A tryptophan on one strand of the target lay among the CDR3 side chains of the starting nanobody, in a site formed by several strands and their adjoining loops. The target was an SDR-like Ig domain-containing protein from an unclassified Microbacterium, possibly just one domain of it.

Target sequence: MVGVTSITGPTPGGQLTVGDVATLKGTWDATAANPQPGEAFTIGLPAQFDFPEAITFPLWGVDDNGDPISYGTCITDPATSVATCTLSDAVAGRIDISGTWEFDIEAVEATELKAVEFDLNGAKVPRCGPAPVSRSRGRRRW

Starting nanobody: EVQLVESGGGLVQAGGSLRLSCVASGITITDSWMAWYRQPPGNERDWVATIIPDKTYYADSVKGRFTVSRDNAKNTLYLQMNSLEPEDTATYYCWDFNKQIWGQGTLVTVSS

A model of the two together, with the target as the first chain:
């Protein structure tokens, strides 16, 4: 199971506008699954957001005792607006494992919706929170 | 820029207590996965405690004596250390899972 925890823009508790970079935090939980090395999960951004750049980073979680451990690697793809996290050999023989992930995302399209939809490993999940709005300080025109 | 700054270390006699603080800036620690580690003199860094949104975990050597917590309004992680033993002597560090950053450390010395 993959979930979004928060979206935090440049001003905590403030509104996002097009052009802002926000931090997207979430979780992954394989408690009811039997995860295998080489399996992957995806995080698809809604149309209102993109990744600012392609990055690669560890997929963090905890071991049976609560000690931090990397369970794999995540890669963001700005061309598809999808992040893919692939499990490593560290998951072998483990059950009831979970962890966290975090990406920077850029607001690229305004919306009047109160919630935007993330594609969390194939499940469409609405998220209430800061969604990008049209700037009230004027619109961008050339 | 993301920074973690530990404080509250010092010299304490065995059986005593200290509370360490880790002030975060450039990130919001609400819902963050964070940990405390310690490095005894001349040894490798050892895991001490982990905090996640709904759960805390402790190394066996500190269970029942140490408590990790956070104050979201102050953006600060805490480690309450009670019943301190000379074996707890170390530099203590906080760590953020996703940013993979350490603080500068705060030295705790427990005398017999």
């Amino acid at each position: 199971m993959v979930g979004v925890t928060s979206i935090t823009g440049p001003t905590p508790g403030g509104q996002l506008t097009v052009g802002d970079v926000a931090t997207l935090k979430g979780t992954w939980d394989a408690t009811a699954a039997n995860p295998q090395p080489g399996e992957a999960f995806t995080i698809g951004l809604p149309a209102q957001f993109d990744f600012p750049e392609a990055i690669t980073f560890p997929l963090w979680g905890v071991d049976d005792n609560g000690d931090p451990i990397s369970y794999g690697t995540c890669i963001t793809d700005p061309a598809t607006s999808v992040a893919t996290c692939t499990l490593s050999d560290a998951v072998a023989g483990r059950i009831d494992i979970s962890g966290t992930w975090e990406f920077d995302i850029e607001a690229v399209e305004a919306t009047e919706l109160k919630a935007v939809e993330f594609d969390l490993n194939g499940a469409k999940v609405p998220r209430c929170g800061p969604a990008p709005v049209s700037r009230s300080r004027g619109r961008r025109r050339w | 820029e993301v920074q973690l700054v530990e404080s509250g270390g010092g010299l304490v006699q065995a059986g005593g207590s200290l509370r360490l603080s880790c002030v975060a800036s450039g990130i919001t620690i609400t819902d963050s996965w964070m940990a405390w580690y310690r490095q005894p003199p001349g040894n490798e860094r050892d895991w001490v405690a982990t905090i996640i949104p709904d759960k805390t975990y402790y190394a066996d050597s500190v269970k029942g004596r140490f408590t990790v917590s956070r104050d979201n309004a102050k953006n600060t992680l805490y480690l309450q250390m009670n019943s301190l033993e000379p074996e707890d002597t170390a530099t203590y560090y906080c760590w953020d899972f996703n940013k993979q950053i350490w603080g500068q450390g705060t030295l705790v010395t427990v005398s017999s």

All structures and binding outcomes described here were computed, not measured. Numbering runs sequentially along each chain, without an antibody scheme.

That tryptophan was the target's Trp60. The binder's CDR1 reached target Lys25, while CDR2 and the framework met the stretch from Asn65 to Pro68. Each design was compared with the working design, the best up to that point.

## Design 1: F97P

In the binder's CDR3, Phe97 rested against target Trp60, Val62, Pro68 and Thr100, with a backbone hydrogen bond to Trp60. Proline here was computed to be strongly unfavorable. No reliable pose emerged, perhaps because the aromatic ring was removed with nothing to take over its packing.

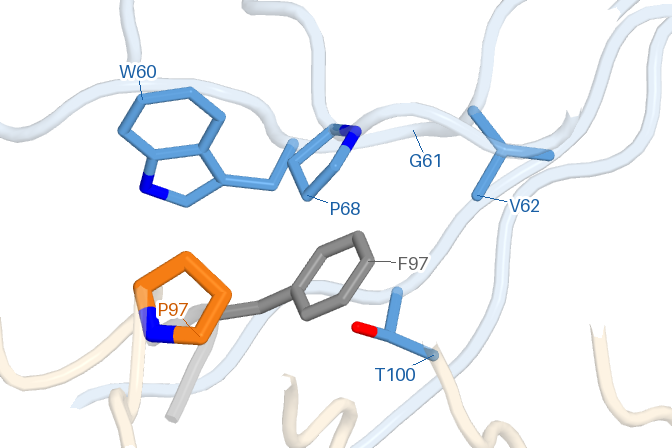
F97P, with the old side chain in gray, the new one in orange, and target Trp60, Val62, Pro68 and Thr100 in blue. In every panel, a dashed line is a polar contact in that particular model; some don't hold up in repeat predictions, and the text doesn't count them.

## Design 2: T28I + N98Y

The backbone of binder Thr28, in CDR1, hydrogen-bonded to target Lys25. Asn98, in CDR3, bonded to target Thr100 and touched Trp101 and Glu102. The pair was expected to reduce affinity sharply. The nanobody could not be placed with confidence, and neither replacement could be singled out.

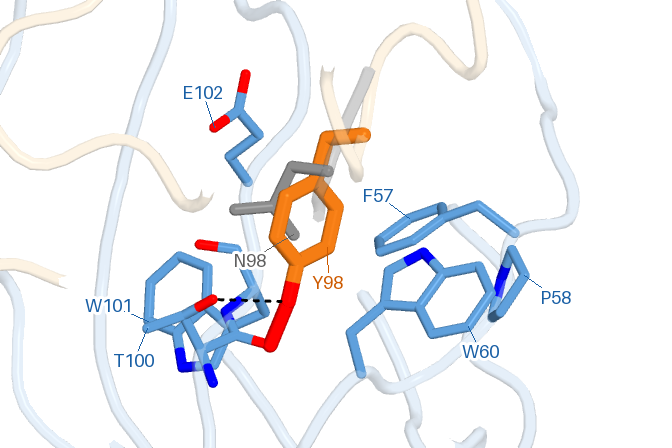
N98Y near target Phe57, Trp60, Thr100, Trp101 and Glu102.

## Design 3: W33F

Trp33, in the binder's CDR1, covered target Gly61, Val62, Gly99 and Thr100. With phenylalanine there, the nanobody was predicted to bind more weakly. The smaller ring traded Gly99 for Trp60 and Pro68. Despite some gains elsewhere, binder Tyr37 lost target Pro68, and binder Trp47 and Tyr57 lost Asn65, which may have tipped the balance in this setting.

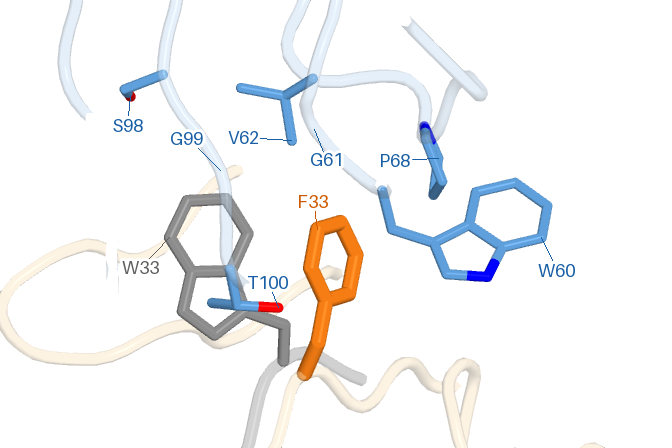
W33F beside target Trp60, Gly61, Val62, Pro68 and Thr100.

## Design 4: N98Y

Binder Asn98, with its hydrogen bond to target Thr100 and its packing against Trp101 and Glu102, was now replaced alone. The change was computed to be highly unfavorable and gave no trustworthy pose. A second large ring next to binder Phe97 may have crowded the loop.

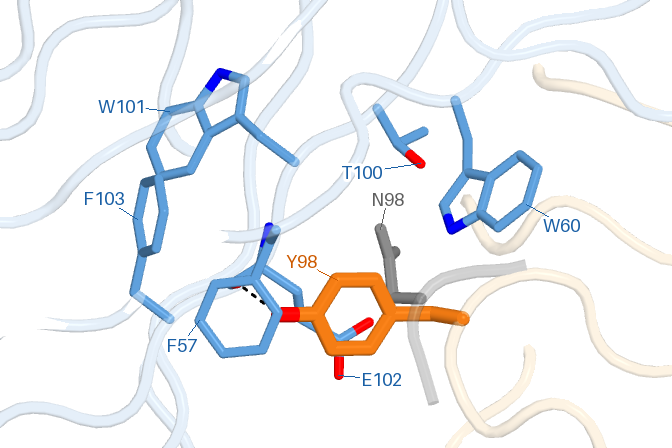
N98Y among target Phe57, Trp60 and Thr100 through Phe103.

## Design 5: F97P + N98Y

Both CDR3 replacements went into the starting sequence together, removing Phe97 from target Trp60, Val62, Pro68 and Thr100, and Asn98 from Thr100 through Glu102. This nanobody was predicted to bind more tightly and became the working design.

Pro97 touched only Trp60. Tyr98 spread across target Phe57, Trp60, Thr100, Trp101 and Glu102, hydrogen-bonding to the backbones of Trp60 and Thr100. In CDR1, Thr28 gained a bond to the backbone of target Gly9, and Asp31 one to Ser6. Each replacement alone had been strongly unfavorable, so the benefit required both. Proline probably made room or shaped the loop for tyrosine, which in turn restored aromatic packing on Trp60.

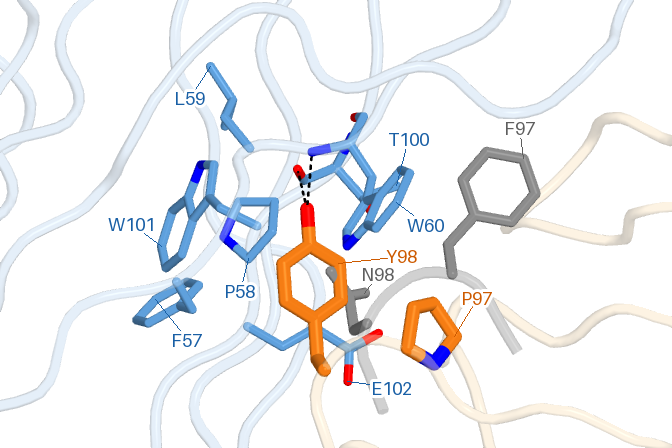
F97P + N98Y against target Phe57 through Trp60 and Thr100 through Glu102.

## Design 6: I27V + I29M

In the binder's CDR1, Ile27 only grazed target Pro10, and Ile29 only grazed Lys25. Replacing them was expected to reduce affinity. Valine and methionine made the same marginal contacts, so the interface did not explain the result.

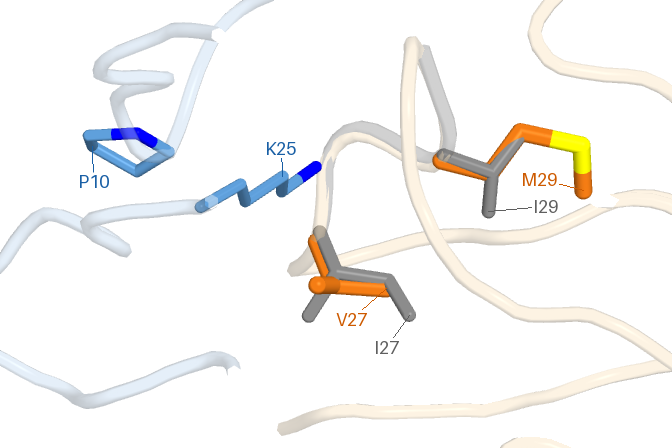
I27V + I29M with target Pro10 and Lys25.

## Design 7: T28A + Y57S

Binder Thr28 now lay against target Thr8 and Pro12 and bonded to Gly9 and Lys25, while Tyr57 in CDR2 covered target Val62 and Gly66. Much weaker binding was predicted for the trimmed pair. Ala28 lost Thr8 and Gly9, and Ser57 lost Val62, although it gained a bond to the Gly66 backbone. Reduced packing at either position could have been responsible.

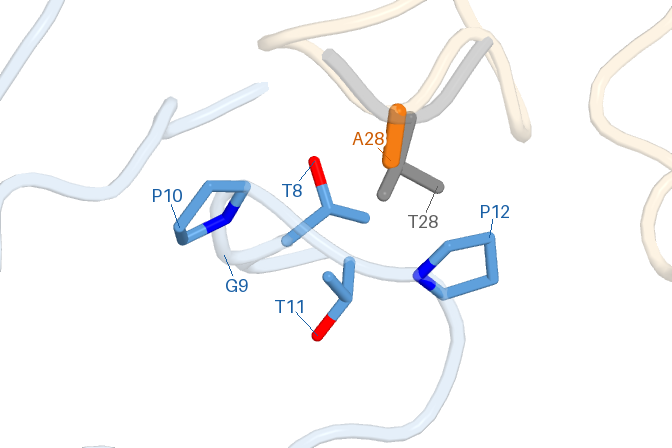
T28A along target Thr8 through Pro12.

## Design 8: T28I + T30Q

Binder Thr28 and Thr30 both held target Lys25 through their backbones, and Thr28 also met Thr8, Gly9 and Pro12. The replacements were expected to enhance affinity, and both were carried forward.

Ile28 gave up the Gly9 hydrogen bond but lay across Thr8, Thr11 and Pro12, and both bonds to Lys25 survived. A larger hydrophobic side chain plausibly suited this patch of threonine methyl groups and a proline ring, though Gln30 may also have contributed.

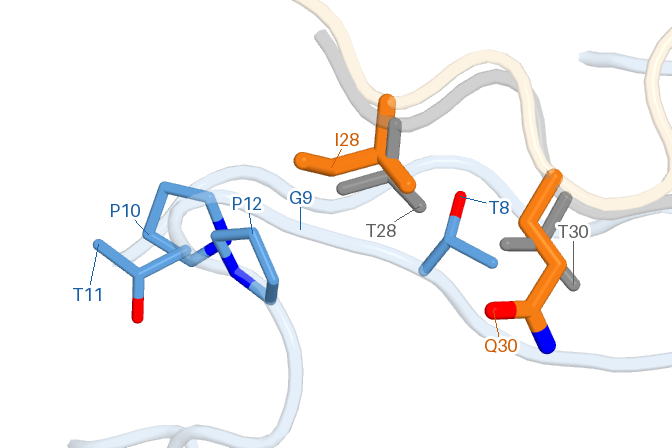
T28I + T30Q beside target Thr8 through Pro12.

## Design 9: Y58V + P97L

Tyr58 in the binder's CDR2 scarcely reached target Asn65, and binder Pro97 sat on Trp60. This combination was computed to be very unfavorable. Val58 remained peripheral, while Leu97 added Pro68 and a backbone bond to Trp60. However, binder Asp31 and Ser32 lost their bonds to target Ser6 and Glu102, respectively. Bulk beside binder Tyr98 may have shifted the fit, but an effect of Val58 could not be excluded.

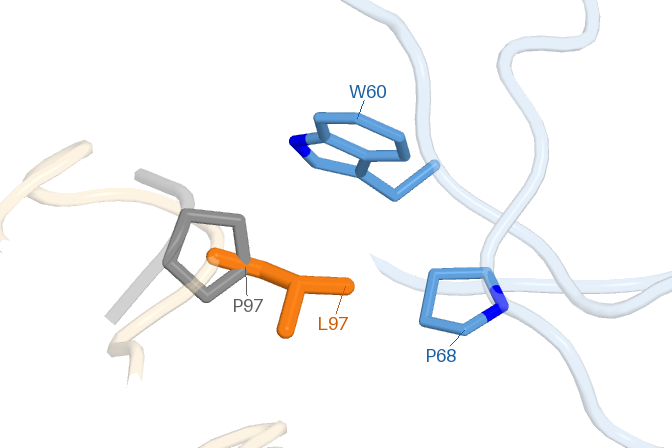
P97L with target Trp60 and Pro68.

## Design 10: S32T + P53V

Ser32 in CDR1 hydrogen-bonded to target Lys25 and Glu102, and Pro53 in CDR2 leaned on target Thr5. The resulting nanobody was predicted to bind far more weakly. Thr32 kept its bonds and pressed against Glu102, Val53 nearly lost Thr5, and binder Ile52 came off target Thr100. Looser CDR2 packing or crowding at position 32 were both possible causes.

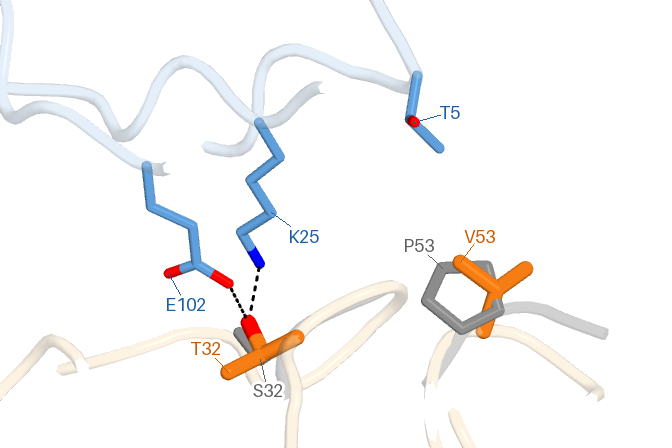
S32T + P53V near target Thr5, Lys25 and Glu102.

## Design 11: D31G + Y98R

Binder Asp31 touched target Thr5 and bonded to Ser6, while Tyr98 bridged the target strands carrying Trp60 and Thr100. A large reduction in affinity was expected, and no dependable pose was found. Glycine offered no side chain, and flexible, charged arginine was probably a poor substitute for a ring, but their effects were inseparable.

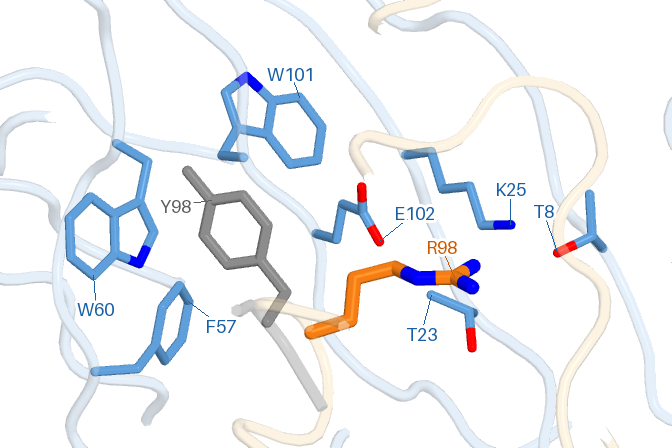
Y98R laid onto the earlier design's pose, with target Lys25, Phe57, Trp60, Trp101 and Glu102.

## Design 12: S32D

Binder Ser32 lay within hydrogen-bonding reach of opposite charges, target Lys25 and Glu102. Aspartate was computed to be strongly unfavorable there, leaving the binding mode uncertain. Although it might have paired with the lysine, repulsion from the glutamate or its extra size likely cost more.

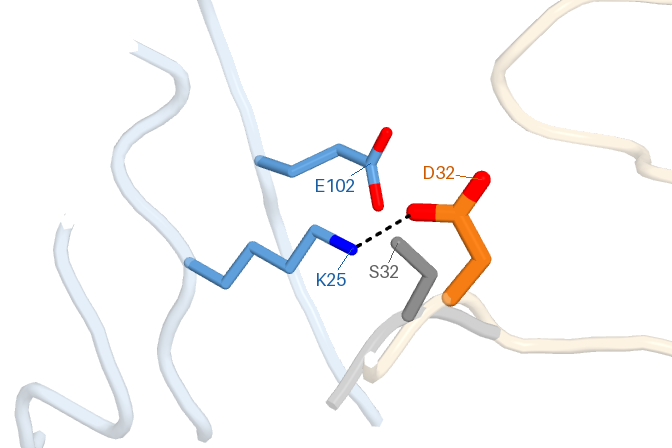
S32D with target Lys25 and Glu102.

## Design 13: P53R + Y98F

Binder Pro53 contacted target Thr5, and Tyr98 both packed against target Trp60 and Thr100 and bonded to their backbones. Replacing the two was expected to reduce affinity greatly. No convincing complex was obtained. The missing tyrosine hydroxyl may have mattered, but so may exchanging a rigid proline for a long, charged residue.

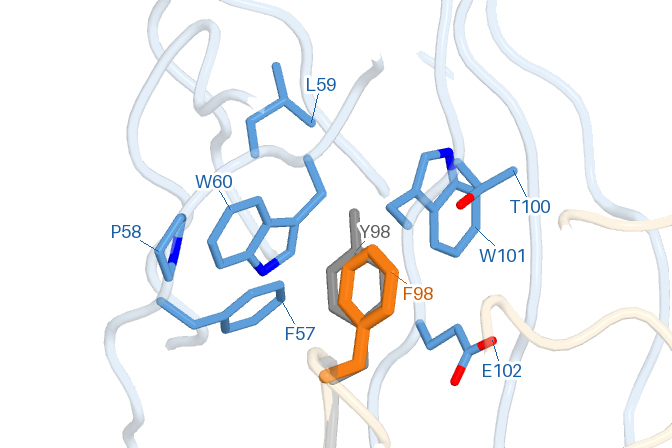
Y98F facing target Phe57, Trp60, Thr100 and Trp101.

## Design 14: S32N + Y98S

These replacements took binder Ser32 from target Lys25 and Glu102, and Tyr98 from the surface around target Trp60 and Trp101. The design was predicted to bind much more weakly, and its contacts could not be assigned. Serine was presumably too small to cover the tyrosine's footprint, and asparagine may have been too large at position 32.

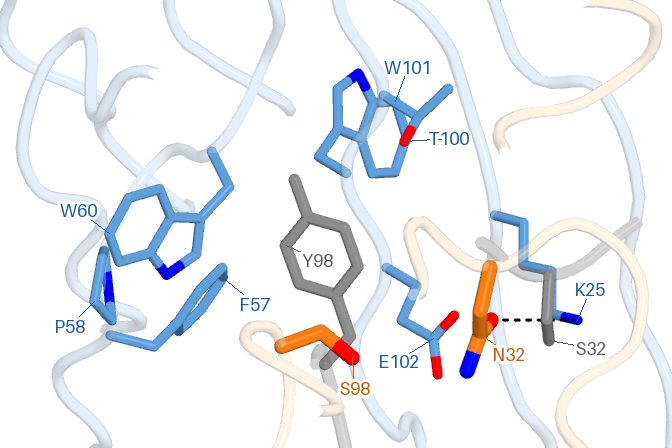
S32N + Y98S with target Lys25, Phe57, Trp60, Thr100 and Glu102.

## Design 15: Q30W + Y98M

Binder Gln30 engaged target Lys25 through its backbone, and Tyr98 lay against the target's aromatic Phe57, Trp60 and Trp101. The pair was computed to be highly unfavorable, with no reliable placement. Methionine lacked both ring and hydroxyl, a plausible cause, though bulky Trp30 could also have interfered.

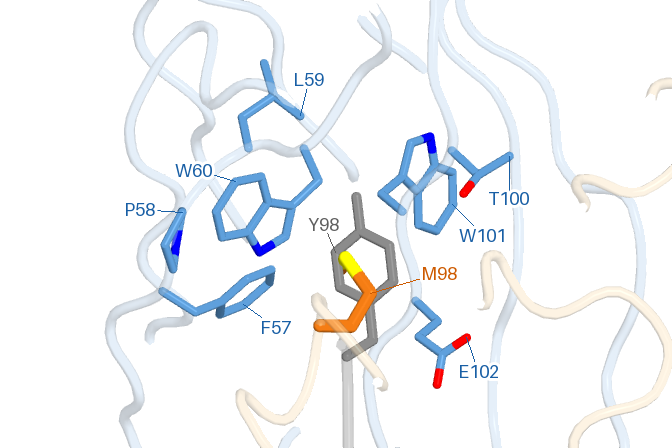
Y98M beside target Phe57, Trp60, Trp101 and Glu102.

## Design 16: T50V

In the working design, Thr50 of CDR2 just brushed target Gly66 and Pro68. Valine, similar in shape but nonpolar, was expected to reduce affinity. It settled onto Pro68, but binder Trp95 lost that residue, and binder Trp33 lost target Gly61 and Val62. The new contact seemed to come at the expense of aromatic packing nearby.

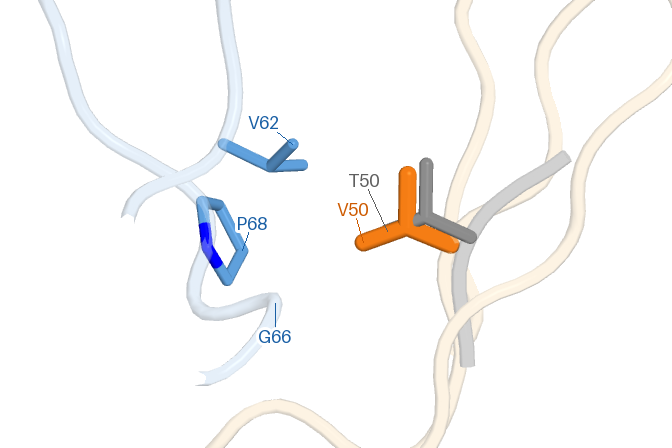
T50V near target Val62, Gly66 and Pro68.

## Design 17: I28T + Y98Q

Binder Ile28 covered target Thr8, Thr11 and Pro12, and Tyr98 spanned the target's Trp60 and Thr100 strands. Far weaker binding was predicted, without a credible pose. Since threonine had been compatible with a defined complex earlier, loss of the tyrosine ring was the likelier cause.

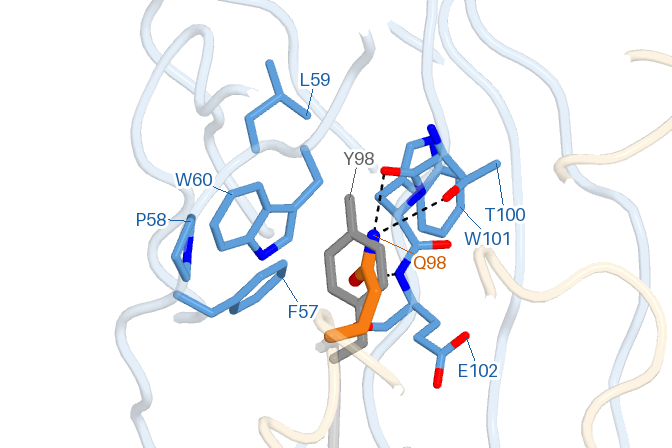
Y98Q with target Phe57, Trp60, Thr100 and Glu102.

## Design 18: W33F

Binder Trp33 by now rested on target Trp60, Gly61, Val62, Pro68 and Thr100, its backbone bonded to Glu102. Phenylalanine was computed to be favorable and was kept.

Phe33 preserved all those contacts. Binder Gln30 reached target Thr8, Trp47 regained Asn65, and Thr50 bonded to the Gly66 backbone, although Ser32 lost its bond to Glu102. The same replacement had been unfavorable in design 3. With CDR1 and CDR3 since altered, the smaller ring may have let its neighbors settle closer.

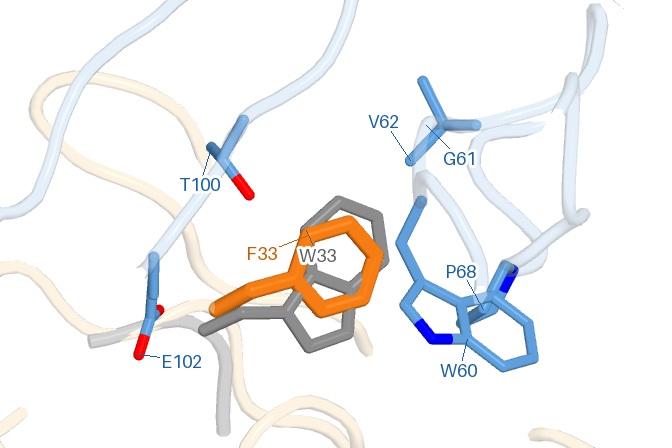
W33F against target Trp60, Gly61, Val62, Pro68, Thr100 and Glu102.

## What the predictions favored

Design 18 was the best overall, carrying T28I + T30Q + W33F + F97P + N98Y. It was predicted to bind far more tightly than the starting nanobody, with a confidently modelled interface.

Final sequence: EVQLVESGGGLVQAGGSLRLSCVASGIIIQDSFMAWYRQPPGNERDWVATIIPDKTYYADSVKGRFTVSRDNAKNTLYLQMNSLEPEDTATYYCWDPYKQIWGQGTLVTVSS

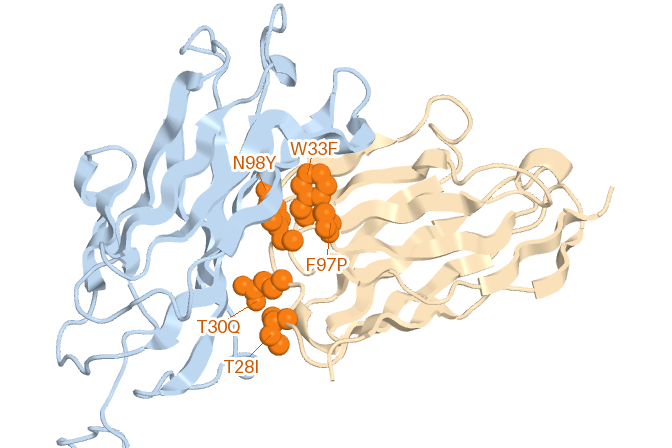
The final complex, with the target in pale blue, the binder in pale orange, and side chains that differ from the start as orange spheres.

The predictions favored aromatic packing around target Trp60. Binder Tyr98 supplied it, together with hydrogen bonds to the target backbone, but was favorable only beside compact Pro97. Binder position 33 held another ring, with phenylalanine preferred once the other replacements were present. Binder Trp47, Tyr57 and Trp95 covered the adjoining surface out to target Pro68, and Lys99 formed a salt bridge with target Asp104, though none of these was tested alone.

In CDR1, the favored arrangement was hydrophobic Ile28 on the target's Thr8 to Pro12 segment, accompanied by Gln30, with backbone bonds to target Lys25 and a small, neutral serine at position 32. The predictions argued against a negative charge at binder position 32, valine at 50 and bulk at both 97 and 98, and every design that gave up Tyr98 fared much worse, always alongside another replacement. Above all, they favored choosing positions 97 and 98 as a pair.